The site on this Desulfurococcaceae methylated-DNA--protein-cysteine methyltransferase poses a mixed chemical problem: a binder has to cover greasy helical side chains while satisfying backbone hydrogen bonds along an extended N-terminal segment, with charged residues close by. The binder here is a nanobody (VHH), examined as a ranked series of variants. All structures and outcomes are computed, so statements about binding describe the modelled interface and rest on no experiment.

Target sequence: MLVLEPNKGFLRKADKKELYEAIYILTMLIPIGKVTTYKSIAKVLGVHPRLVGIALKKNKKPIIIPCHRVISSDGSIRGYSVGGKNVKKKLLEIEGVRIIGEKVDPKYIIDISEQLIS

Starting nanobody: QLQLQESGPGLVKPSETLSLTCTVSGGSVLHRGFLSSWIRQPPGKGLEWIGHIYYSGITDYNPSLKNRVTISVDTSKNQFSLKLSSVTAADTAVYYCARILILLYYLDSRGQGTLVTVSS

Structure prediction before any mutation:
Amino acid sequence: MLVLEPNKGFLRKADKKELYEAIYILTMLIPIGKVTTYKSIAKVLGVHPRLVGIALKKNKKPIIIPCHRVISSDGSIRGYSVGGKNVKKKLLEIEGVRIIGEKVDPKYIIDISEQLIS
Amino acid sequence: QLQLQESGPGLVKPSETLSLTCTVSGGSVLHRGFLSSWIRQPPGKGLEWIGHIYYSGITDYNPSLKNRVTISVDTSKNQFSLKLSSVTAADTAVYYCARILILLYYLDSRGQGTLVTVSS
């Protein structure tokens, strides 16, 4: 990921801390009642979806950074650092996200890039 | 799918004005979350930011270039342009039009680039 340093007038590679912060900021933009995918976040940042998963697994502020709203591209729910898959599923259902079997209803899956423009 | 394409002369004489146009397709040239931007890479050097234009029409320029730079937009053609006045050999570079995400100031996308050589 290349970032602009406006005070110095150059673009440079983002460091690891900046990449994690970018992932967390994008995750904070997911509205209650919606989810996005690891792939959707990764596409915005030009990173591999696995890095998104790693960063979200290391999230130390799960109330502020709603990593439970990030799911796999096929609609399936991965683990959650606070109480695992079952807690993540329950949190999404409380927020009004419909889950059919093991997968989130596609109606509730957004492309996170749309939140950057609204 | 958003695409950006640079066009303009590849050779400019010293003291003249470098003029480039970026044609945007698959998206709007002006967008609330993004900056329509010009960047360049001189031979053997890093990427230098030239300037950008906000959705509002406000421009912001690299302070080292600011007196020589004009960025403008033509929404009817979905294009934005660069004019760099009083060029010297130091302005020889590959020029890119680009889209920068405001929220993070990261490079979202860029064109393939066009080499502009300043030479007699």
């Amino acid at each position: 990921m290349l970032v602009l340093e406006p005070n110095k007038g150059f673009l440079r590679k983002a460091d690891k801390k900046e990449l994690y912060e970018a992932i967390y900021i994008l995750t904070m933009l997911i509205p209650i009642g919606k989810v996005t995918t690891y792939k959707s976040i990764a596409k915005v940042l030009g990173v591999h979806p696995r890095l998104v998963g790693i960063a979200l697994k290391k999230n130390k502020k799960p109330i502020i950074i709603p990593c439970h709203r990030v799911i796999s591209s096929d609609g399936s729910i991965r683990g959650y650092s606070v109480g695992g898959k079952n807690v993540k599923k329950k949190l999404l259902e409380i927020e009004g996200v419909r889950i059919i079997g093991e997968k989130v209803d596609p109606k509730y899956i957004i492309d996170i890039s749309e939140q950057l423009i609204s | 799918q958003l695409q950006l394409q640079e066009s303009g002369p590849g050779l400019v004489k010293p003291s003249e004005t470098l003029s480039l146009t970026c044609t945007v397709s698959g998206g709007s040239v002006l967008h609330r979350g993004f900056l329509s931007s010009w960047i360049r890479q001189p031979p053997g050097k890093g990427l230098e930011w030239i300037g950008h234009i906000y959705y509002s029409g406000i421009t912001d320029y690299n302070p080292s270039l600011k007196n020589r730079v004009t960025i403008s937009v033509d929404t009817s053609k979905n294009q934005f342009s660069l004019k760099l006045s009083s060029v010297t050999a130091a302005d020889t570079a590959v020029y890119y039009c680009a889209r920068i995400l405001i929220l993070l100031y990261y490079l979202d996308s860029r064109g393939q680039g066009t080499l502009v050589t300043v030479s007699s």

Numbering is sequential along each chain and follows no antibody scheme. Residues belong to the nanobody unless marked as the target's. Each step mutates the parent, the best design so far, which is replaced only when a variant ranks above it.

## Step 1: Gly33→Asn

Gly33, in CDR1, only grazes target Leu116. With asparagine, predicted affinity increases, and the variant becomes the parent. Asn33 hydrogen-bonds to the backbone of target Leu116, and His31 gains a bond to that of target Ile117. The amide probably helps fasten CDR1 to the end of this helix.

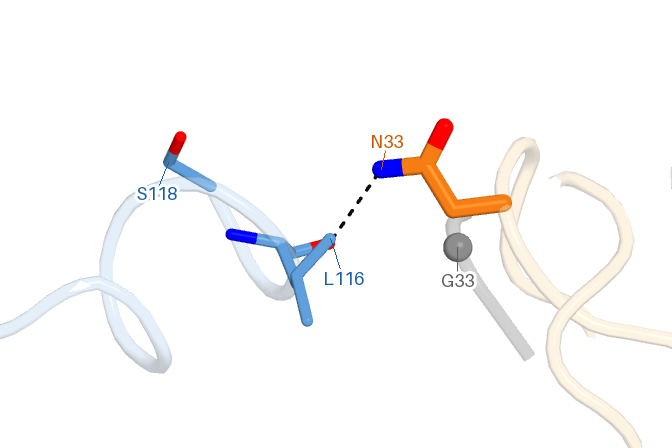
Gly33→Asn beside target Leu116 and Ser118, with the old residue in gray, the new in orange and the target's in blue. Dashes in these pictures mark polar contacts in a single prediction; the description keeps to bonds found in a majority of the models.

## Step 2: Tyr105→Arg

In CDR3, Tyr105 pairs backbone to backbone with target Leu4 and rests against target Leu4 and Pro6. Arginine increases predicted affinity and is carried forward. It keeps the pairing, adds a hydrogen bond to the target Leu4 backbone and forms a salt bridge with target Glu18, while Leu104 gains contact with target Leu26. A flexible polar side chain may suit this spot better than a ring.

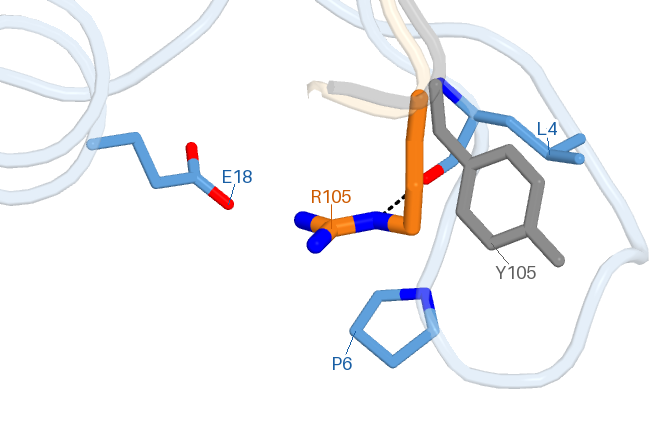
Tyr105→Arg with target Leu4, Pro6 and Glu18.

## Step 3: Asn33→Asp

The parent's Asn33 hydrogen-bonds to the target Leu116 backbone. Predicted affinity decreases sharply with aspartate. Asp33 merely brushes target Leu116 and Ile117, His31 and Arg32 lose their bonds to the target backbone, and the Arg105 salt bridge goes. The likely cause is that a carboxylate cannot donate a hydrogen bond as the amide can.

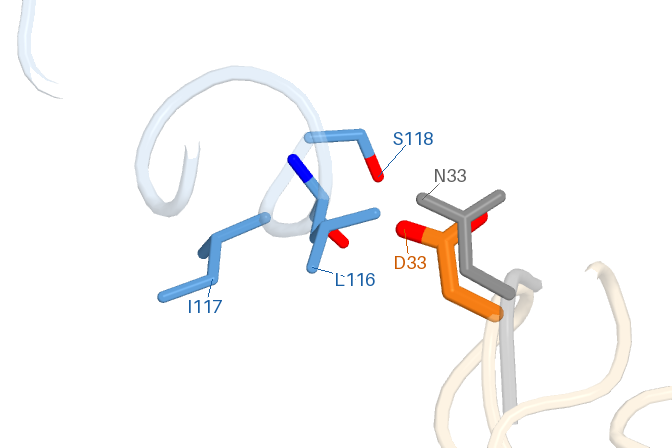
Asn33→Asp near target Leu116, Ile117 and Ser118.

## Step 4: Arg32→Lys

Arg32 of CDR1 hydrogen-bonds to the backbone of target Ser118. Lysine leaves predicted affinity about level, so the parent stays. Lys32 hardly reaches that serine and the Arg105 salt bridge is lost, suggesting that neither interaction is essential.

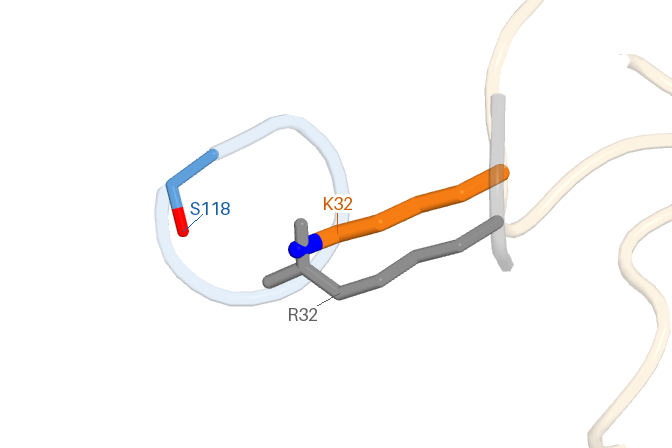
Arg32→Lys next to target Ser118.

## Step 5: Leu104→Tyr

Leu104, in CDR3, sits against target Ala22, Ile25 and Leu26 on one helix face. The mutation brings a large decrease in predicted affinity. The nanobody can no longer be placed reliably, perhaps because the ring and its hydroxyl do not fit this nonpolar patch.

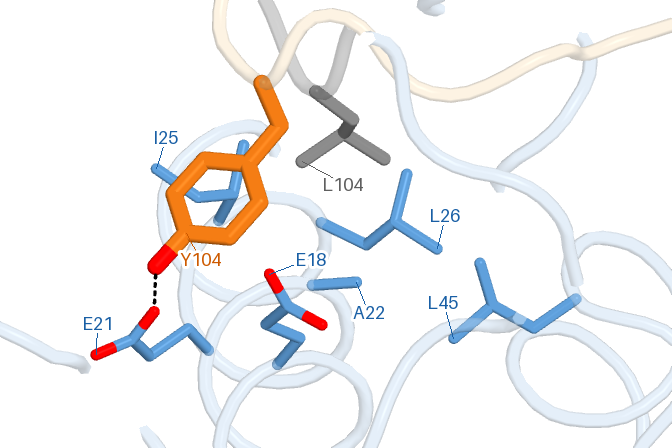
Leu104→Tyr among target residues including Ala22, Ile25, Leu26 and Leu45.

## Step 6: Asn33→Phe

Phenylalanine replaces the amide that bonds to the target Leu116 backbone. Predicted affinity decreases steeply. No dependable binding geometry emerges; plausibly the ring, which cannot make that bond, also crowds the helix end.

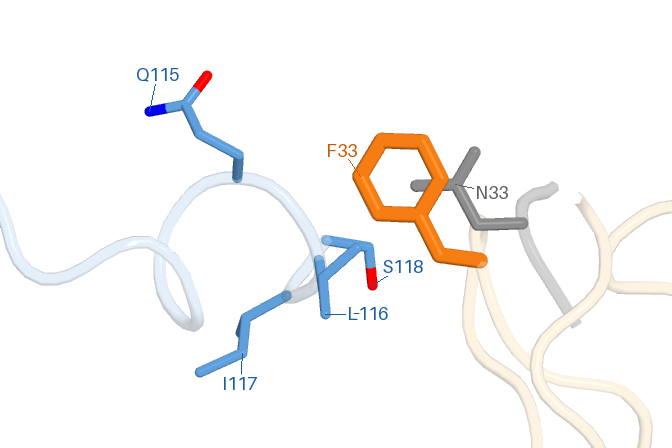
Asn33→Phe alongside target Gln115 through Ser118.

## Step 7: Asp60→Trp

Asp60, in CDR2, forms a salt bridge with target Lys8. Tryptophan greatly decreases predicted affinity. The arrangement of the complex becomes uncertain, and both the lost charge and the added bulk could be responsible.

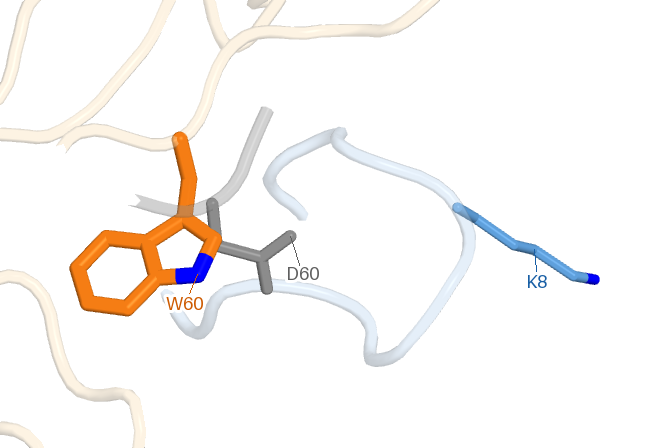
Asp60→Trp with target Lys8.

## Step 8: Leu103→Arg

Leu103 of CDR3 covers target Ile25 and Leu29. With arginine here, predicted affinity decreases. Arg103 retains only the isoleucine contact, and Arg105 ends up near the like charge of target Arg12. A charged group is probably a poor cover for this hydrophobic surface.

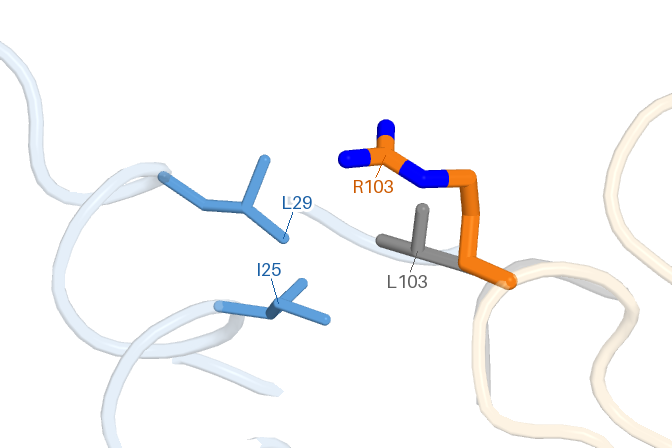
Leu103→Arg beside target Ile25 and Leu29.

## Step 9: Arg32→Thr

This mutation shortens and neutralizes the residue that bonds to the target Ser118 backbone. Predicted affinity decreases. Thr32 makes no consistent contact with the target. Since lysine is tolerated, length or positive charge seems to matter, possibly because the modelled target chain ends at this serine.

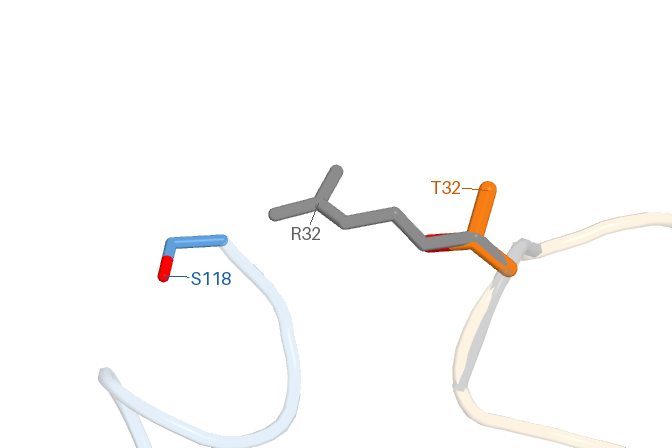
Arg32→Thr near target Ser118.

## Step 10: Arg105→Asn

Arg105 hydrogen-bonds to target Leu4 and pairs its charge with target Glu18. Predicted affinity is essentially unchanged by asparagine, and the parent keeps arginine. Asn105 retains just the backbone pairing with target Leu4, so the gain in step 2 may owe more to removing tyrosine than to adding a salt bridge.

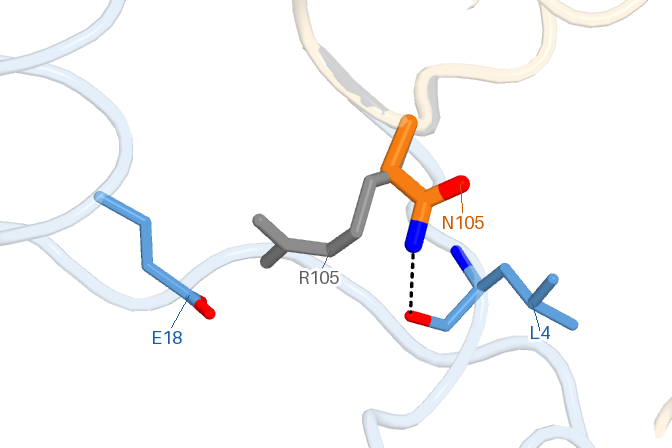
Arg105→Asn with target Leu4 and Glu18.

## Step 11: Arg105→Phe

The same arginine, linking target Leu4 and Glu18, now becomes phenylalanine. The result is a decrease in predicted affinity. Phe105 keeps the backbone pairing and lies against target Leu4 and Pro6, as tyrosine does. Both aromatics rank below arginine, which suggests that rings are disfavored here, though the contacts do not show why.

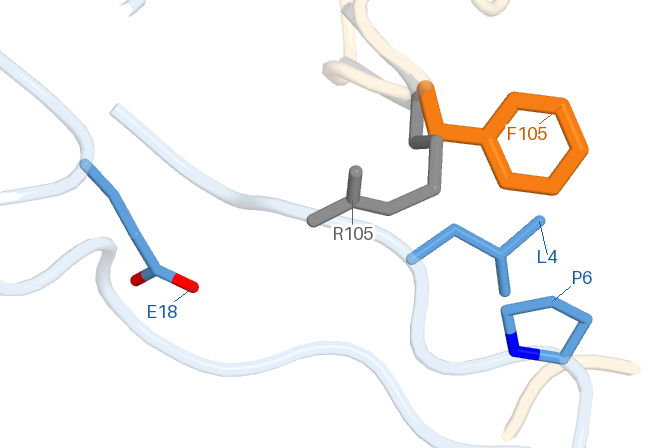
Arg105→Phe beside target Leu4, Pro6 and Glu18.

## Step 12: Arg99→Tyr

Arg99, at the base of CDR3, makes only glancing contact with target Ile117. On mutation to tyrosine, predicted affinity decreases markedly. Tyr99 has no lasting target contact, the Arg105 salt bridge disappears, and framework Leu47 gains contact with target Leu11. These changes do not explain so large a loss; Arg99 may support the loop's shape.

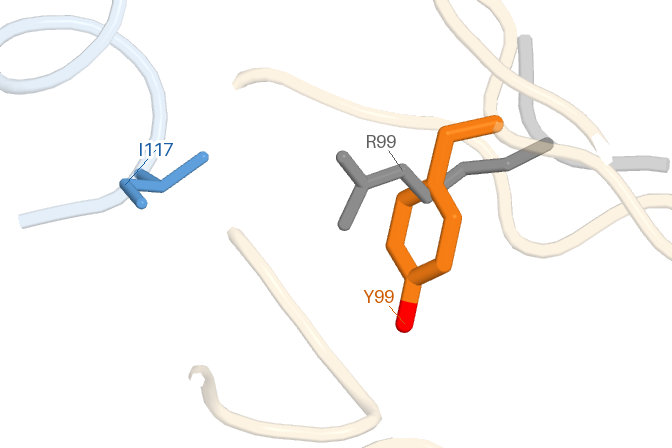
Arg99→Tyr near target Ile117.

## Step 13: Leu104→Met

Methionine takes the place of the leucine lying on target Ala22, Ile25 and Leu26. Predicted affinity decreases. Met104 touches the same residues, although Arg32 loses its bond to target Ser118. Taken with the tyrosine result, this hints that leucine's compact, branched shape matters beyond its hydrophobicity.

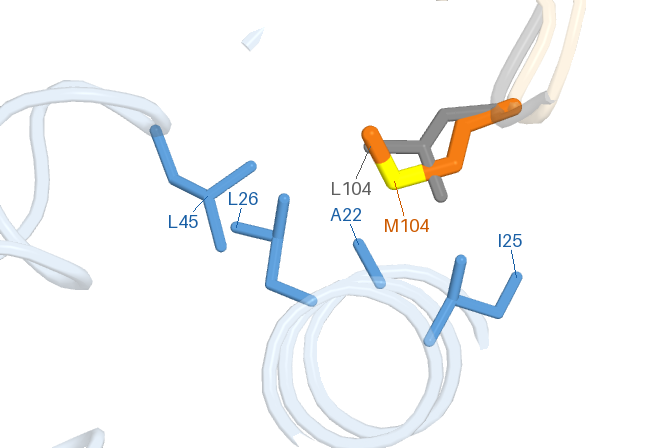
Leu104→Met with target Ala22, Ile25, Leu26 and Leu45.

## Step 14: His31→Lys

His31, in CDR1, leans on target Ile117 and hydrogen-bonds to its backbone. A large decrease in predicted affinity follows the change to lysine. Lys31 still touches the isoleucine, but the hydrogen bond is gone, as is that from Arg32 to target Ser118. The imidazole appears to combine packing and bonding in a way that a flexible amine cannot.

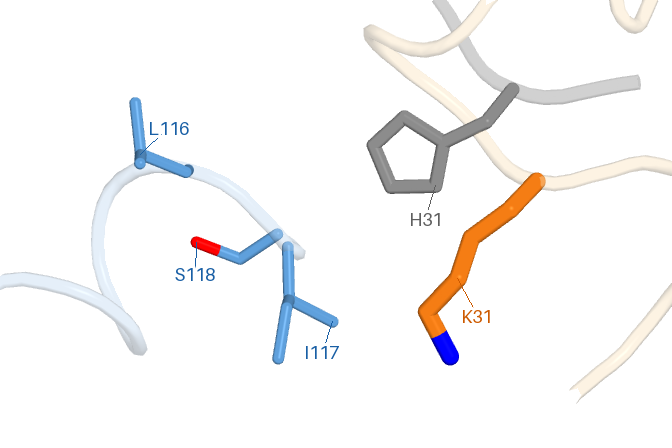
His31→Lys alongside target Leu116, Ile117 and Ser118.

## Step 15: Leu103→Ser

Serine replaces the leucine that spans target Ile25 and Leu29. This decreases predicted affinity. Ser103 finds no stable partner, Leu104 loses target Leu26, and Arg105 approaches target Arg12, although Leu47 picks up target Leu11. As with arginine, the likely cost is lost hydrophobic cover on the helix.

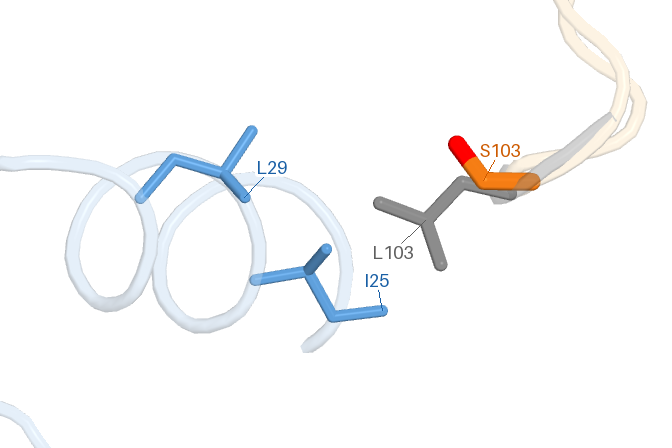
Leu103→Ser next to target Ile25 and Leu29.

## Step 16: Asp60→Ser

Here the aspartate paired with target Lys8 becomes small and neutral. Predicted affinity decreases relative to the parent. Ser60 holds no persistent target contact, while Leu47 and Arg105 gain contacts with target Leu11 and Pro6, respectively. Because serine adds no bulk, the salt bridge itself probably contributes.

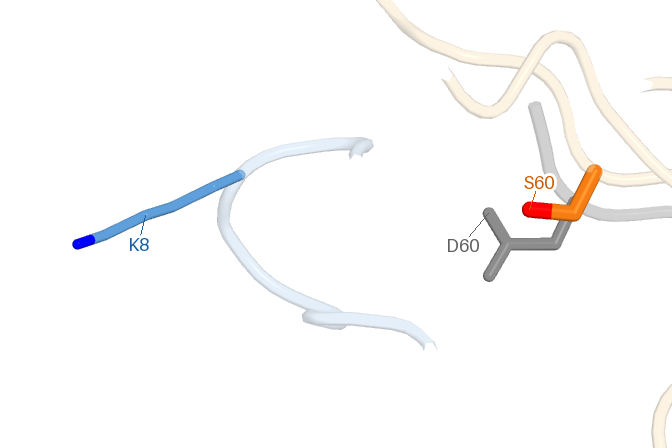
Asp60→Ser beside target Lys8.

## Step 17: Tyr106→Lys

Tyr106, in CDR3, contacts target Met1 and Val44 and hydrogen-bonds to the valine's backbone. With lysine, predicted affinity increases, and the mutation is kept. Lys106 preserves that bond and lies along target Met1 and Leu45, while Arg105 gains contact with target Pro6. Its methylene chain may fit the nonpolar surface better than the ring while still delivering a donor to the backbone.

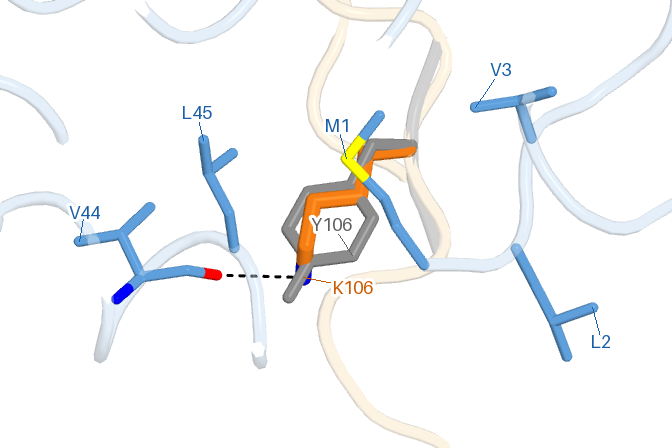
Tyr106→Lys among target residues including Met1, Val44 and Leu45.

## The resulting design

The best design overall carries Gly33→Asn/Tyr105→Arg/Tyr106→Lys, and its predicted affinity is far higher than that of the start, with a confidently modelled interface.

Final nanobody: QLQLQESGPGLVKPSETLSLTCTVSGGSVLHRNFLSSWIRQPPGKGLEWIGHIYYSGITDYNPSLKNRVTISVDTSKNQFSLKLSSVTAADTAVYYCARILILLRKLDSRGQGTLVTVSS

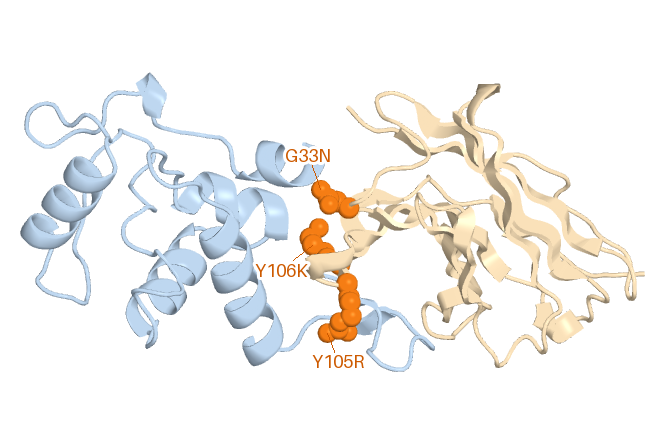
The whole final complex, with the target in pale blue, the nanobody in pale orange and the side chains that differ from the start as orange spheres.

## What the target wants

The predictions favor a binder that holds the target's N-terminal segment through backbone hydrogen bonds. Arg105 and Leu107 pair with target Leu4 and Leu2, and framework Leu47 and Trp49 with target Leu11 and Gly9. Around these, they favor an acid at binder position 60 facing target Lys8, a polar, nonaromatic residue at 105 and lysine over tyrosine at 106. Leucines at 103 and 104 are the best cover tried for the hydrophobic helix face.

At the target's C-terminal end, the preferred set is His31, a long basic residue at 32 and Asn33, with Arg99 retained despite its slight contact. The changes to avoid, by these predictions, are aromatic replacements at binder positions 33, 60, 99, 104 and 105, polar residues at 103, methionine at 104, an acid at 33, lysine at 31, and short neutral side chains at 32 or 60.